# Mutating a nanobody against a tRNA-binding domain

The target was the tRNA-binding domain of the phenylalanine–tRNA ligase beta subunit from Lactobacillus johnsonii.

Target sequence: AEGLKKIVVGHILECEDIEGTHLHKCQVDVGEEEPIQIVCGAPNVAAGEDVIVALHGARIAGNEKIKRGKIRGIKSNGMICGLQEIGFEDKVVPAKYADGIFVFPKDADVKPGEEVY

Starting nanobody, numbered sequentially along the chain: EVQLVESGGGLVQPGGSLTLSCAASGSISSIDLMAWYRQAPGKKRELVAEINSDGSTKYMDSVKGRFTISRDNAKNSVYLQMNSLRAEDTAVYYCAAIVRLGVTLITEHWGQGTLVTVSS

A model of the two together, with the target as the first chain:
């Protein structure tokens, strides 16, 4: 069987700096009733982006299970993923995504909550 | 697995000094933030000092001028130099770190704590 089906498209609604860090507190629409809050450390995260989200309970590459948690007391209820986290080898990842999250092109016809696999 | 190990706690007289150390081990790509927290009996845990990857620091007001946080990125270690210690500094001191595992995975880890007792 393939892996967990909790890796979905998300739309970043808000993306605020966390003071004193290089992290961002993001409100992400994942097709659920309420947006979820995710703390993200990628340099290319921004509001308005369509991204890959590993929800609570999802397993990413390396069989890591995503759990709800806190970072500096700020709740984080998922992970915004780079291509490496969903299983692409470094050598095939385009350079612009090698050190950050994957962002869907603006002309991609994706919707929040849509399964990525 | 990432582990944080504190050392340097102990009993000291008021006005004395201690240096706390914390070393992170495990498969770590980088450390974004290291911090010291403390918790006195019957009180909530509070941030004492933190240091970012760029070297910038933040201190709680009551320790400014007395405590100095520093880091050694090559050793994945953070230090807290505590001078002019007072009875109210008595607490269990915890090291915490926000680390990167791989490209975008970030996690927060805590040490087990080290006791600092300031008593005449």
């Amino acid at each position: 069987a393939e892996g967990l089906k909790k890796i979905v498209v998300g739309h970043i609604l808000e993306c605020e700096d966390i003071e004193g860090t290089h992290l961002h507190k993001c409100q992400v629409d994942v097709g659920e009733e309420e947006p979820i809050q995710i703390v993200c450390g990628a340099p290319n995260v921004a509001a308005g982006e369509d991204v890959i989200v590993a929800l609570h309970g999802a397993r990413i590459a390396g069989n890591e299970k995503i759990k709800r948690g806190k970072i500096r007391g700020i709740k984080s209820n998922g992970m915004i993923c780079g291509l490496q986290e969903i299983g692409f080898e470094d050598k095939v990842v385009p350079a612009k995504y090698a050190d950050g999250i994957f962002v869907f092109p603006k002309d991609a016809d994706v919707k929040p909550g849509e399964e990525v696999y | 697995e990432v582990q944080l190990v504190e050392s340097g706690g102990g009993l000291v007289q008021p006005g004395g000094s201690l240096t706390l150390s914390c070393a992170a081990s495990g498969s770590i790509s980088s450390i974004d933030l290291m911090a010291w927290y403390r918790q006195a009996p019957g009180k909530k845990r509070e941030l004492v000092a933190e240091i970012n990857s760029d070297g910038s620091t933040k201190y709680m007001d009551s320790v400014k001028g007395r405590f100095t946080i520093s880091r050694d990125n090559a050793k994945n270690s953070v230090y807290l130099q505590m001078n002019s210690l007072r009875a109210e500094d008595t607490a269990v001191y915890y090291c915490a770190a926000i680390v990167r595992l791989g490209v975008t995975l970030i996690t927060e880890h805590w040490g087990q704590g080290t006791l600092v007792t300031v008593s005449s």

All structures and outcomes here were computed rather than measured, with each effect judged by comparing predicted interfaces.

## N52Q and E108K

Together, N52Q and E108K were predicted to weaken binding greatly. In the parent, Asn52 in CDR2 hydrogen-bonded to the backbone of target Gly20, while Glu108 in CDR3 lay against target Ile71 and bonded to the backbone of Arg72. A lysine there might repel that arginine, but the variant could not be placed reliably.

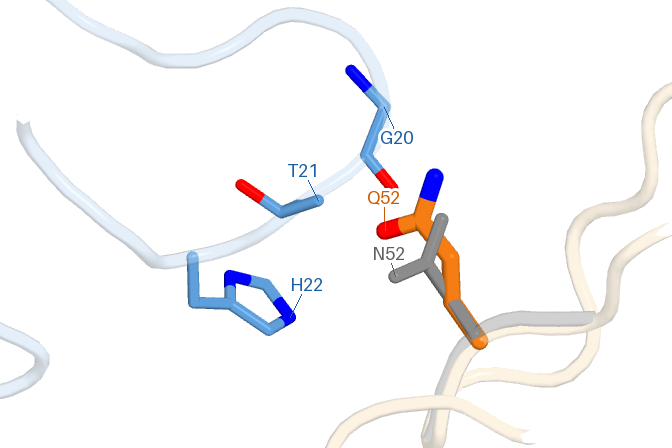
N52Q overlaid on the parent's pose, with the old side chain gray, the new one orange and target Gly20, Thr21 and His22 blue. These views use one predicted model apiece and draw its polar contacts as dashes; only those that persist from model to model count as bonds in the text.

## V103T and E108Y

Predicted affinity fell with V103T and E108Y. The parent's Val103, in CDR3, rested against target Gln84, Asp99 and Gly100. Threonine is similar in shape but more polar, while tyrosine at 108 replaced an acid with a bulky ring. No dependable pose emerged to show which mattered.

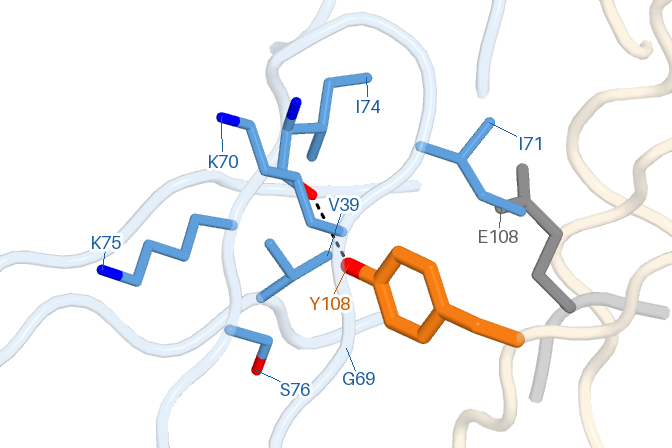
E108Y near target Lys70, Ile71 and Ile74.

## D32M and V103E

The pair D32M and V103E was also predicted to weaken binding. Asp32 in CDR1 had only grazed target Leu23. The new contacts were uncertain, though glutamate at 103 may have been unwelcome near the target's acidic Glu85 and Asp99.

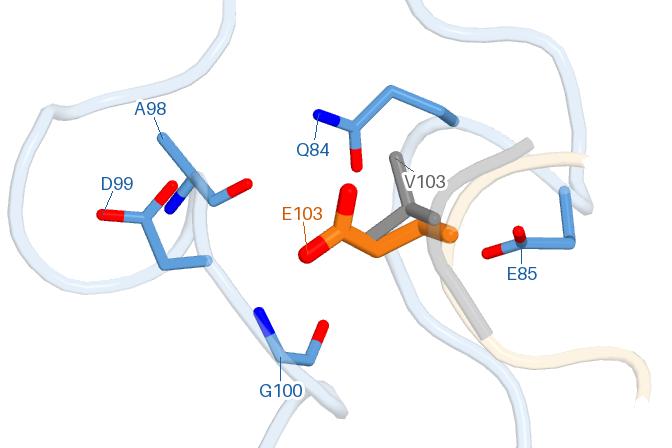
V103E beside target Gln84, Glu85 and Asp99.

## R100K and L105V

With R100K and L105V, both in CDR3, predicted affinity fell sharply. Arg100 had hydrogen-bonded to the backbone of target Gly41, and Leu105 had leaned on target Met79. Lysine lacks arginine's broad hydrogen-bonding group and valine is shorter than leucine, so either contact could have suffered; the pose was too uncertain to tell.

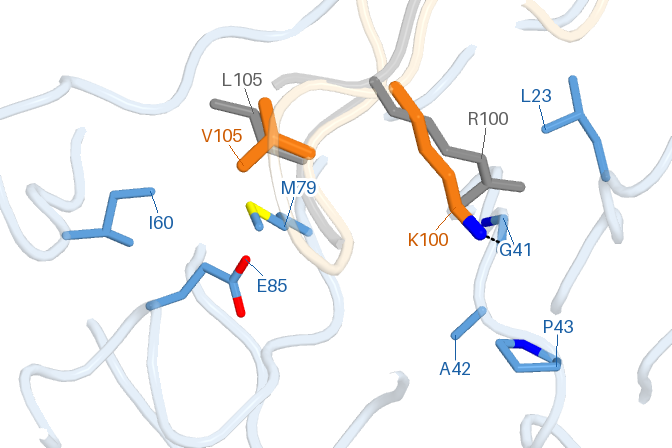
R100K and L105V with target Gly41, Ile60 and Met79.

## E50Y and V103S

Combining E50Y with V103S was predicted to weaken binding substantially. Glu50 in CDR2 had formed a salt bridge with target Arg72, which neutral tyrosine cannot reproduce. That was a plausible cause, although serine also removed nonpolar surface at 103 and the variant had no reliable placement.

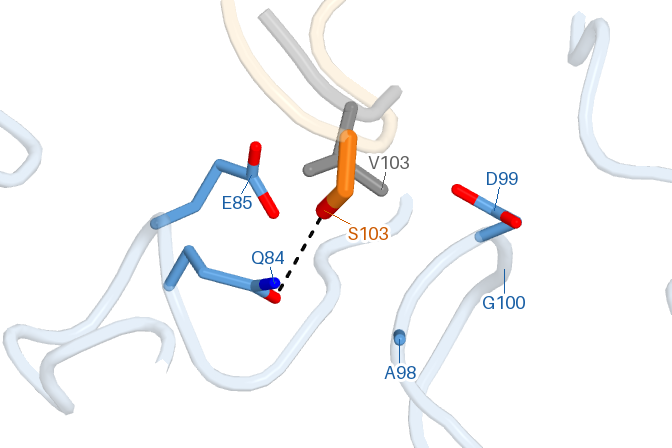
V103S near target Gln84, Asp99 and Gly100.

## G102T, V103K and L105Y

Predicted affinity rose sharply with G102T, V103K and L105Y, and this variant became the parent. Where Gly102 had made no lasting contact, Thr102 touched and hydrogen-bonded to target Glu85. Lys103 formed salt bridges with target Asp90 and Asp99, plus backbone-mediated hydrogen bonds with Glu85 and Ala98. Tyr105 kept the contact with target Met79, reached Ile66 and bonded to the backbone of Lys67.

A positive charge plausibly suited the acidic patch, while tyrosine offered both a nonpolar ring and a polar tip, but no mutation could be credited alone. Elsewhere, binder Asp32 and Arg100 gained hydrogen bonds to target His22. Binder Asn52 lost its bond to target Gly20, and binder Leu33 and Lys58 drew away from target Arg72.

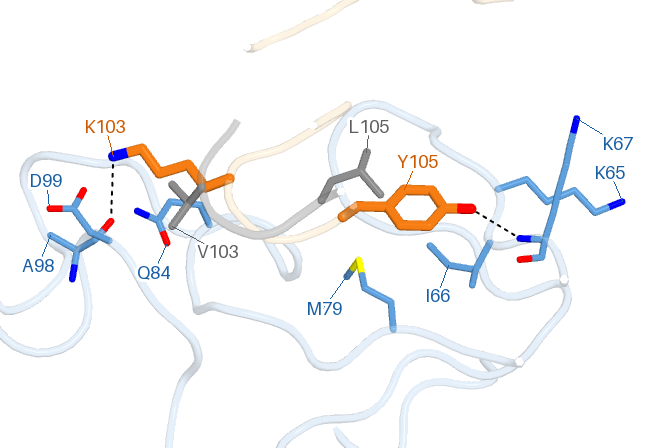
V103K and L105Y with target Ile66, Lys67, Met79 and Asp99.

## K58S and Y105R

K58S with Y105R brought a large fall in predicted affinity. Lys58 in CDR2 had scarcely reached target Gly20, so losing the well-engaged Tyr105 seemed the likelier cause. Charged arginine may suit target Ile66 and Met79 poorly, though its contacts remained unresolved.

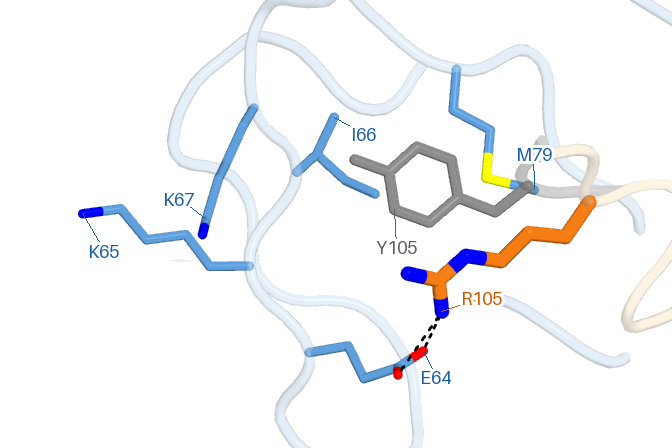
Y105R beside target Ile66, Lys67 and Met79.

## Y105W, I106V and E108A

The CDR3 mutations Y105W, I106V and E108A were predicted to weaken binding severely. Ile106 had nestled against target Leu23, Val39, Cys40 and Ile71. Shortening it and Glu108 may have loosened the fit around target Ile71, while tryptophan lacked Tyr105's hydroxyl. No trustworthy pose separated these possibilities.

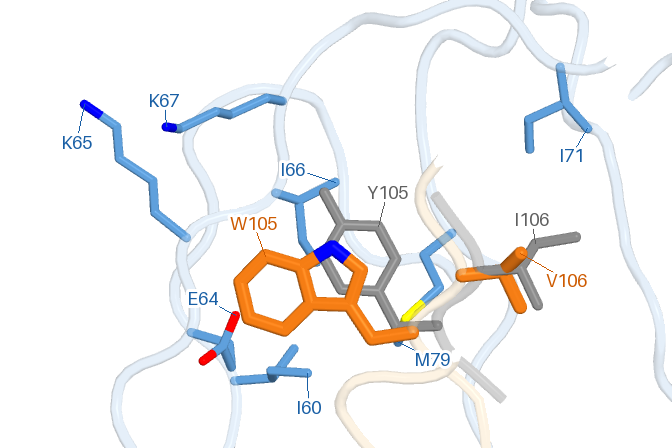
I106V and Y105W overlaid on the parent's pose, with target Ile66, Ile71 and Met79.

## Y105I and T107M

Predicted affinity fell steeply with Y105I and T107M. Thr107 in CDR3 had only brushed target Ile71, whereas replacing Tyr105 removed both its ring and its hydroxyl. That loss might explain the result, but the variant's placement was uncertain and the larger methionine could have contributed.

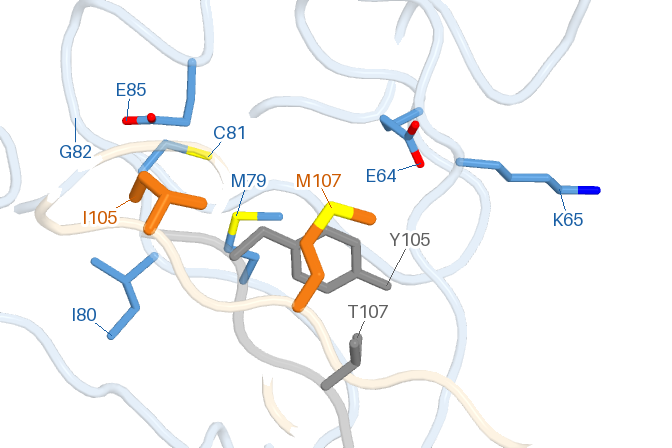
Y105I and T107M with target Glu64, Met79 and Glu85.

## L33Y and L101K

L33Y and L101K were predicted to strengthen binding, and both were carried forward. Leu33 in CDR1 had hardly touched target Arg72; Tyr33 lay against target Thr21 and His22, hydrogen-bonding to the histidine's backbone and side chain. In CDR3, Lys101 turned a marginal contact with target Glu64 into close packing and a salt bridge. Either could have helped. Binder Lys58 also gained a bond to the backbone of target Gly20, and binder Ile98 met target Arg72.

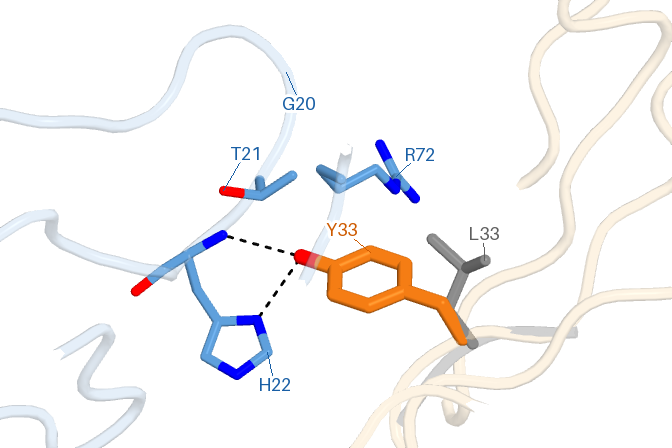
L33Y with target Thr21, His22 and Arg72.

## D32Q, T102D and E108M

A large fall in predicted affinity followed D32Q, T102D and E108M. The replaced residues had hydrogen-bonded to target His22, Glu85 and the Arg72 backbone, respectively. Disturbing those bonds probably hurt, although the new arrangement could not be modelled with confidence.

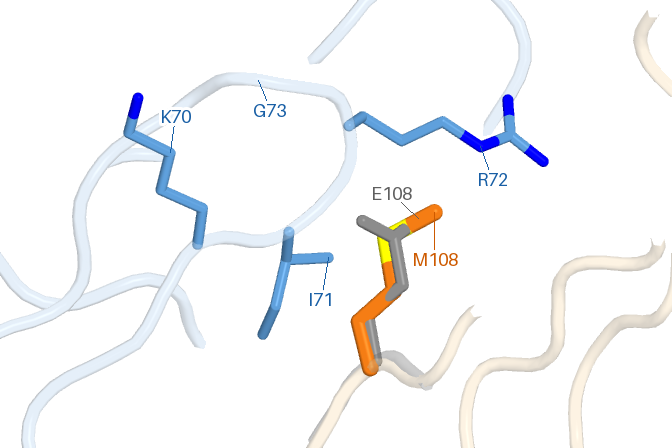
E108M overlaid on the parent's pose, beside target Ile71 and Arg72.

## K101Q and T107S

K101Q and T107S were predicted to weaken binding markedly. Neither new residue held a steady contact, so the packing and salt bridge with target Glu64 disappeared. Binder Tyr33 also lost part of its hold on target His22, and binder Lys58 its bond to target Gly20, suggesting that the disturbance spread beyond CDR3.

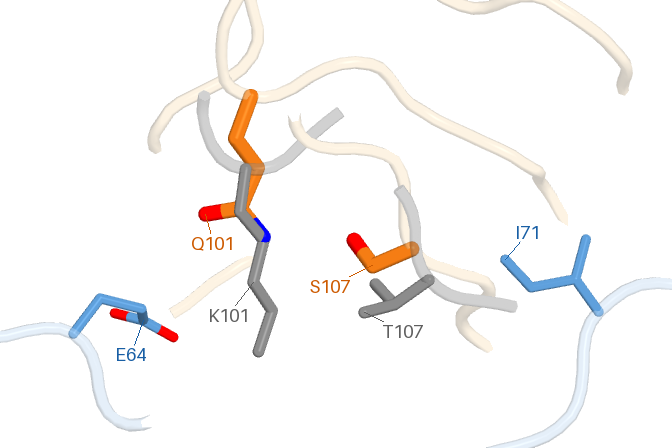
K101Q and T107S with target Glu64 and Ile71.

## D32I, T102R and T104D

Predicted affinity fell far below the parent's with D32I, T102R and T104D. Ile32 gave up target His22 and merely grazed Leu23, while Arg102 bonded to the backbone of target Ala61 instead of to Glu85. Thr104 in CDR3 had hydrogen-bonded to target Gly82 and Glu85 and touched Gly100 and Ile101; Asp104 was left simply near the like-charged Glu85. Binder Tyr33 lost its bonds to target His22 as well.

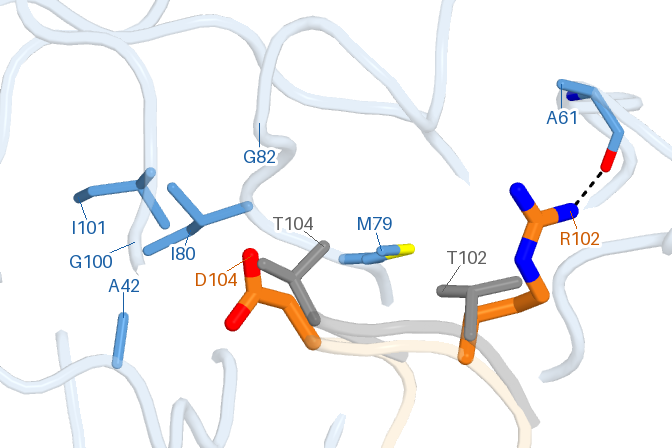
T104D and T102R with target Ala61, Gly82 and Ile101.

## K101L and T104D

With K101L and T104D, predicted affinity rose, giving a new parent. The restored Leu101 rested on target Glu64 without a salt bridge. This time Asp104 kept the backbone-mediated bonds with target Gly82 and Glu85, despite the latter's like charge. Binder Lys103 traded its salt bridges for packing against target Gln84, Ala98 and Asp99.

These contacts did not readily explain the gain. T104D had now appeared in both a loss and a gain, so its effect may have depended on the accompanying mutations.

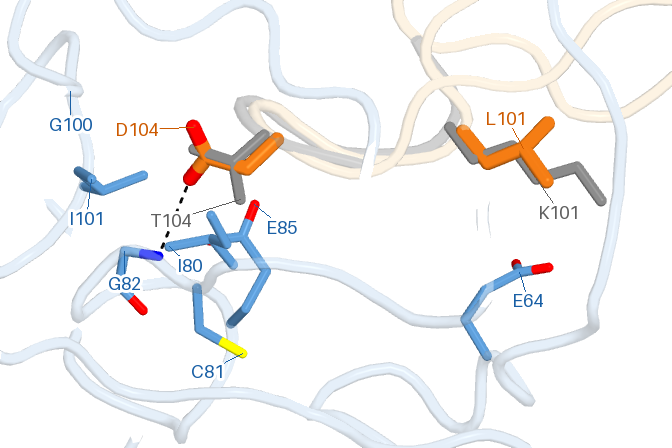
T104D and K101L with target Glu64, Gly82 and Glu85.

## E50D and D54G

The CDR2 pair E50D and D54G was predicted to strengthen binding and was kept. Asp50 preserved the salt bridge with target Arg72, and the binder's framework Tyr37 gained a hydrogen bond to that arginine. The shorter acid may have repositioned it favorably. Position 54 made no stable contact before or after, though glycine could have acted through loop shape.

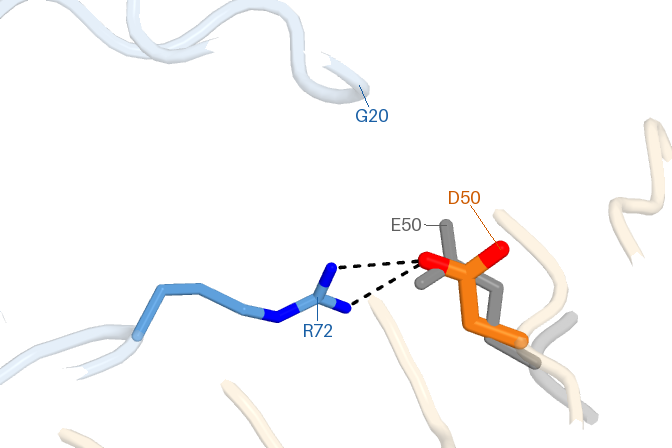
E50D with target Gly20 and Arg72.

## D104Q and Y105I

Predicted affinity fell heavily with D104Q and Y105I. Asp104 had engaged target Gly82 and Glu85, and Tyr105 had contacted target Glu64, Ile66, Lys67 and Met79. No reliable pose emerged, but another loss involving Y105I was consistent with the tyrosine mattering.

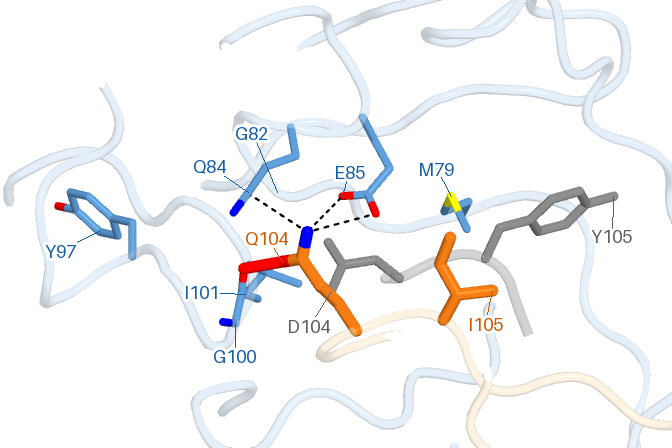
D104Q and Y105I with target Met79, Gly82 and Glu85.

## The resulting design

The best design carried L33Y, E50D, D54G, G102T, V103K, T104D and L105Y. Its interface was modelled confidently, and its predicted affinity was far above that of the start.

Final sequence: EVQLVESGGGLVQPGGSLTLSCAASGSISSIDYMAWYRQAPGKKRELVADINSGGSTKYMDSVKGRFTISRDNAKNSVYLQMNSLRAEDTAVYYCAAIVRLTKDYITEHWGQGTLVTVSS

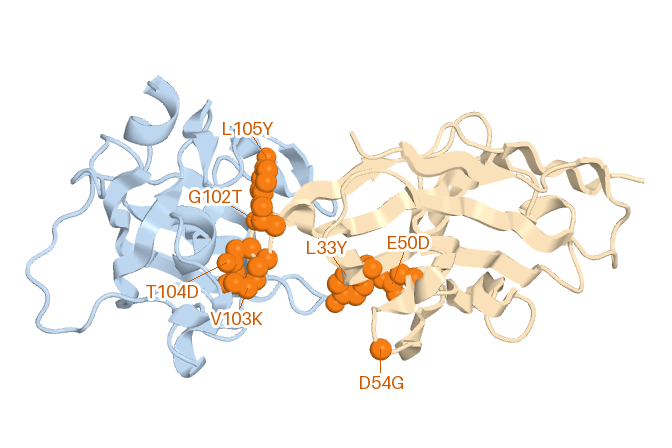
The whole final complex, with the target pale blue, the binder pale orange and side chains that differ from the start as orange spheres.

## What this target wants from a binder

The predictions favored an interface carried largely by CDR3, although no mutation was tested alone. Around the target's acidic Glu85 and Asp99, they favored threonine at binder position 102, lysine at 103 and a short hydrogen-bonding residue, aspartate or threonine, at 104. Tyrosine at 105 suited target Ile66, Met79 and the Lys67 backbone. Binder Ile98 and Ile106 covered target Ile71, while leucine or lysine at 101 could lie against target Glu64.

Around target His22, the predictions favored the hydrogen-bonding binder residues Asp32, Tyr33 and Arg100. Target Arg72 was best met by an acid at binder position 50, supported by Tyr37, with Glu108 bonding to the arginine's backbone.

The predictions argued against replacing binder Tyr105 or Glu108, since every variant that did so fared worse. The same held for removing Asp32 or the acid at 50, and for placing threonine, serine or glutamate at 103, though companion mutations may have shared the blame.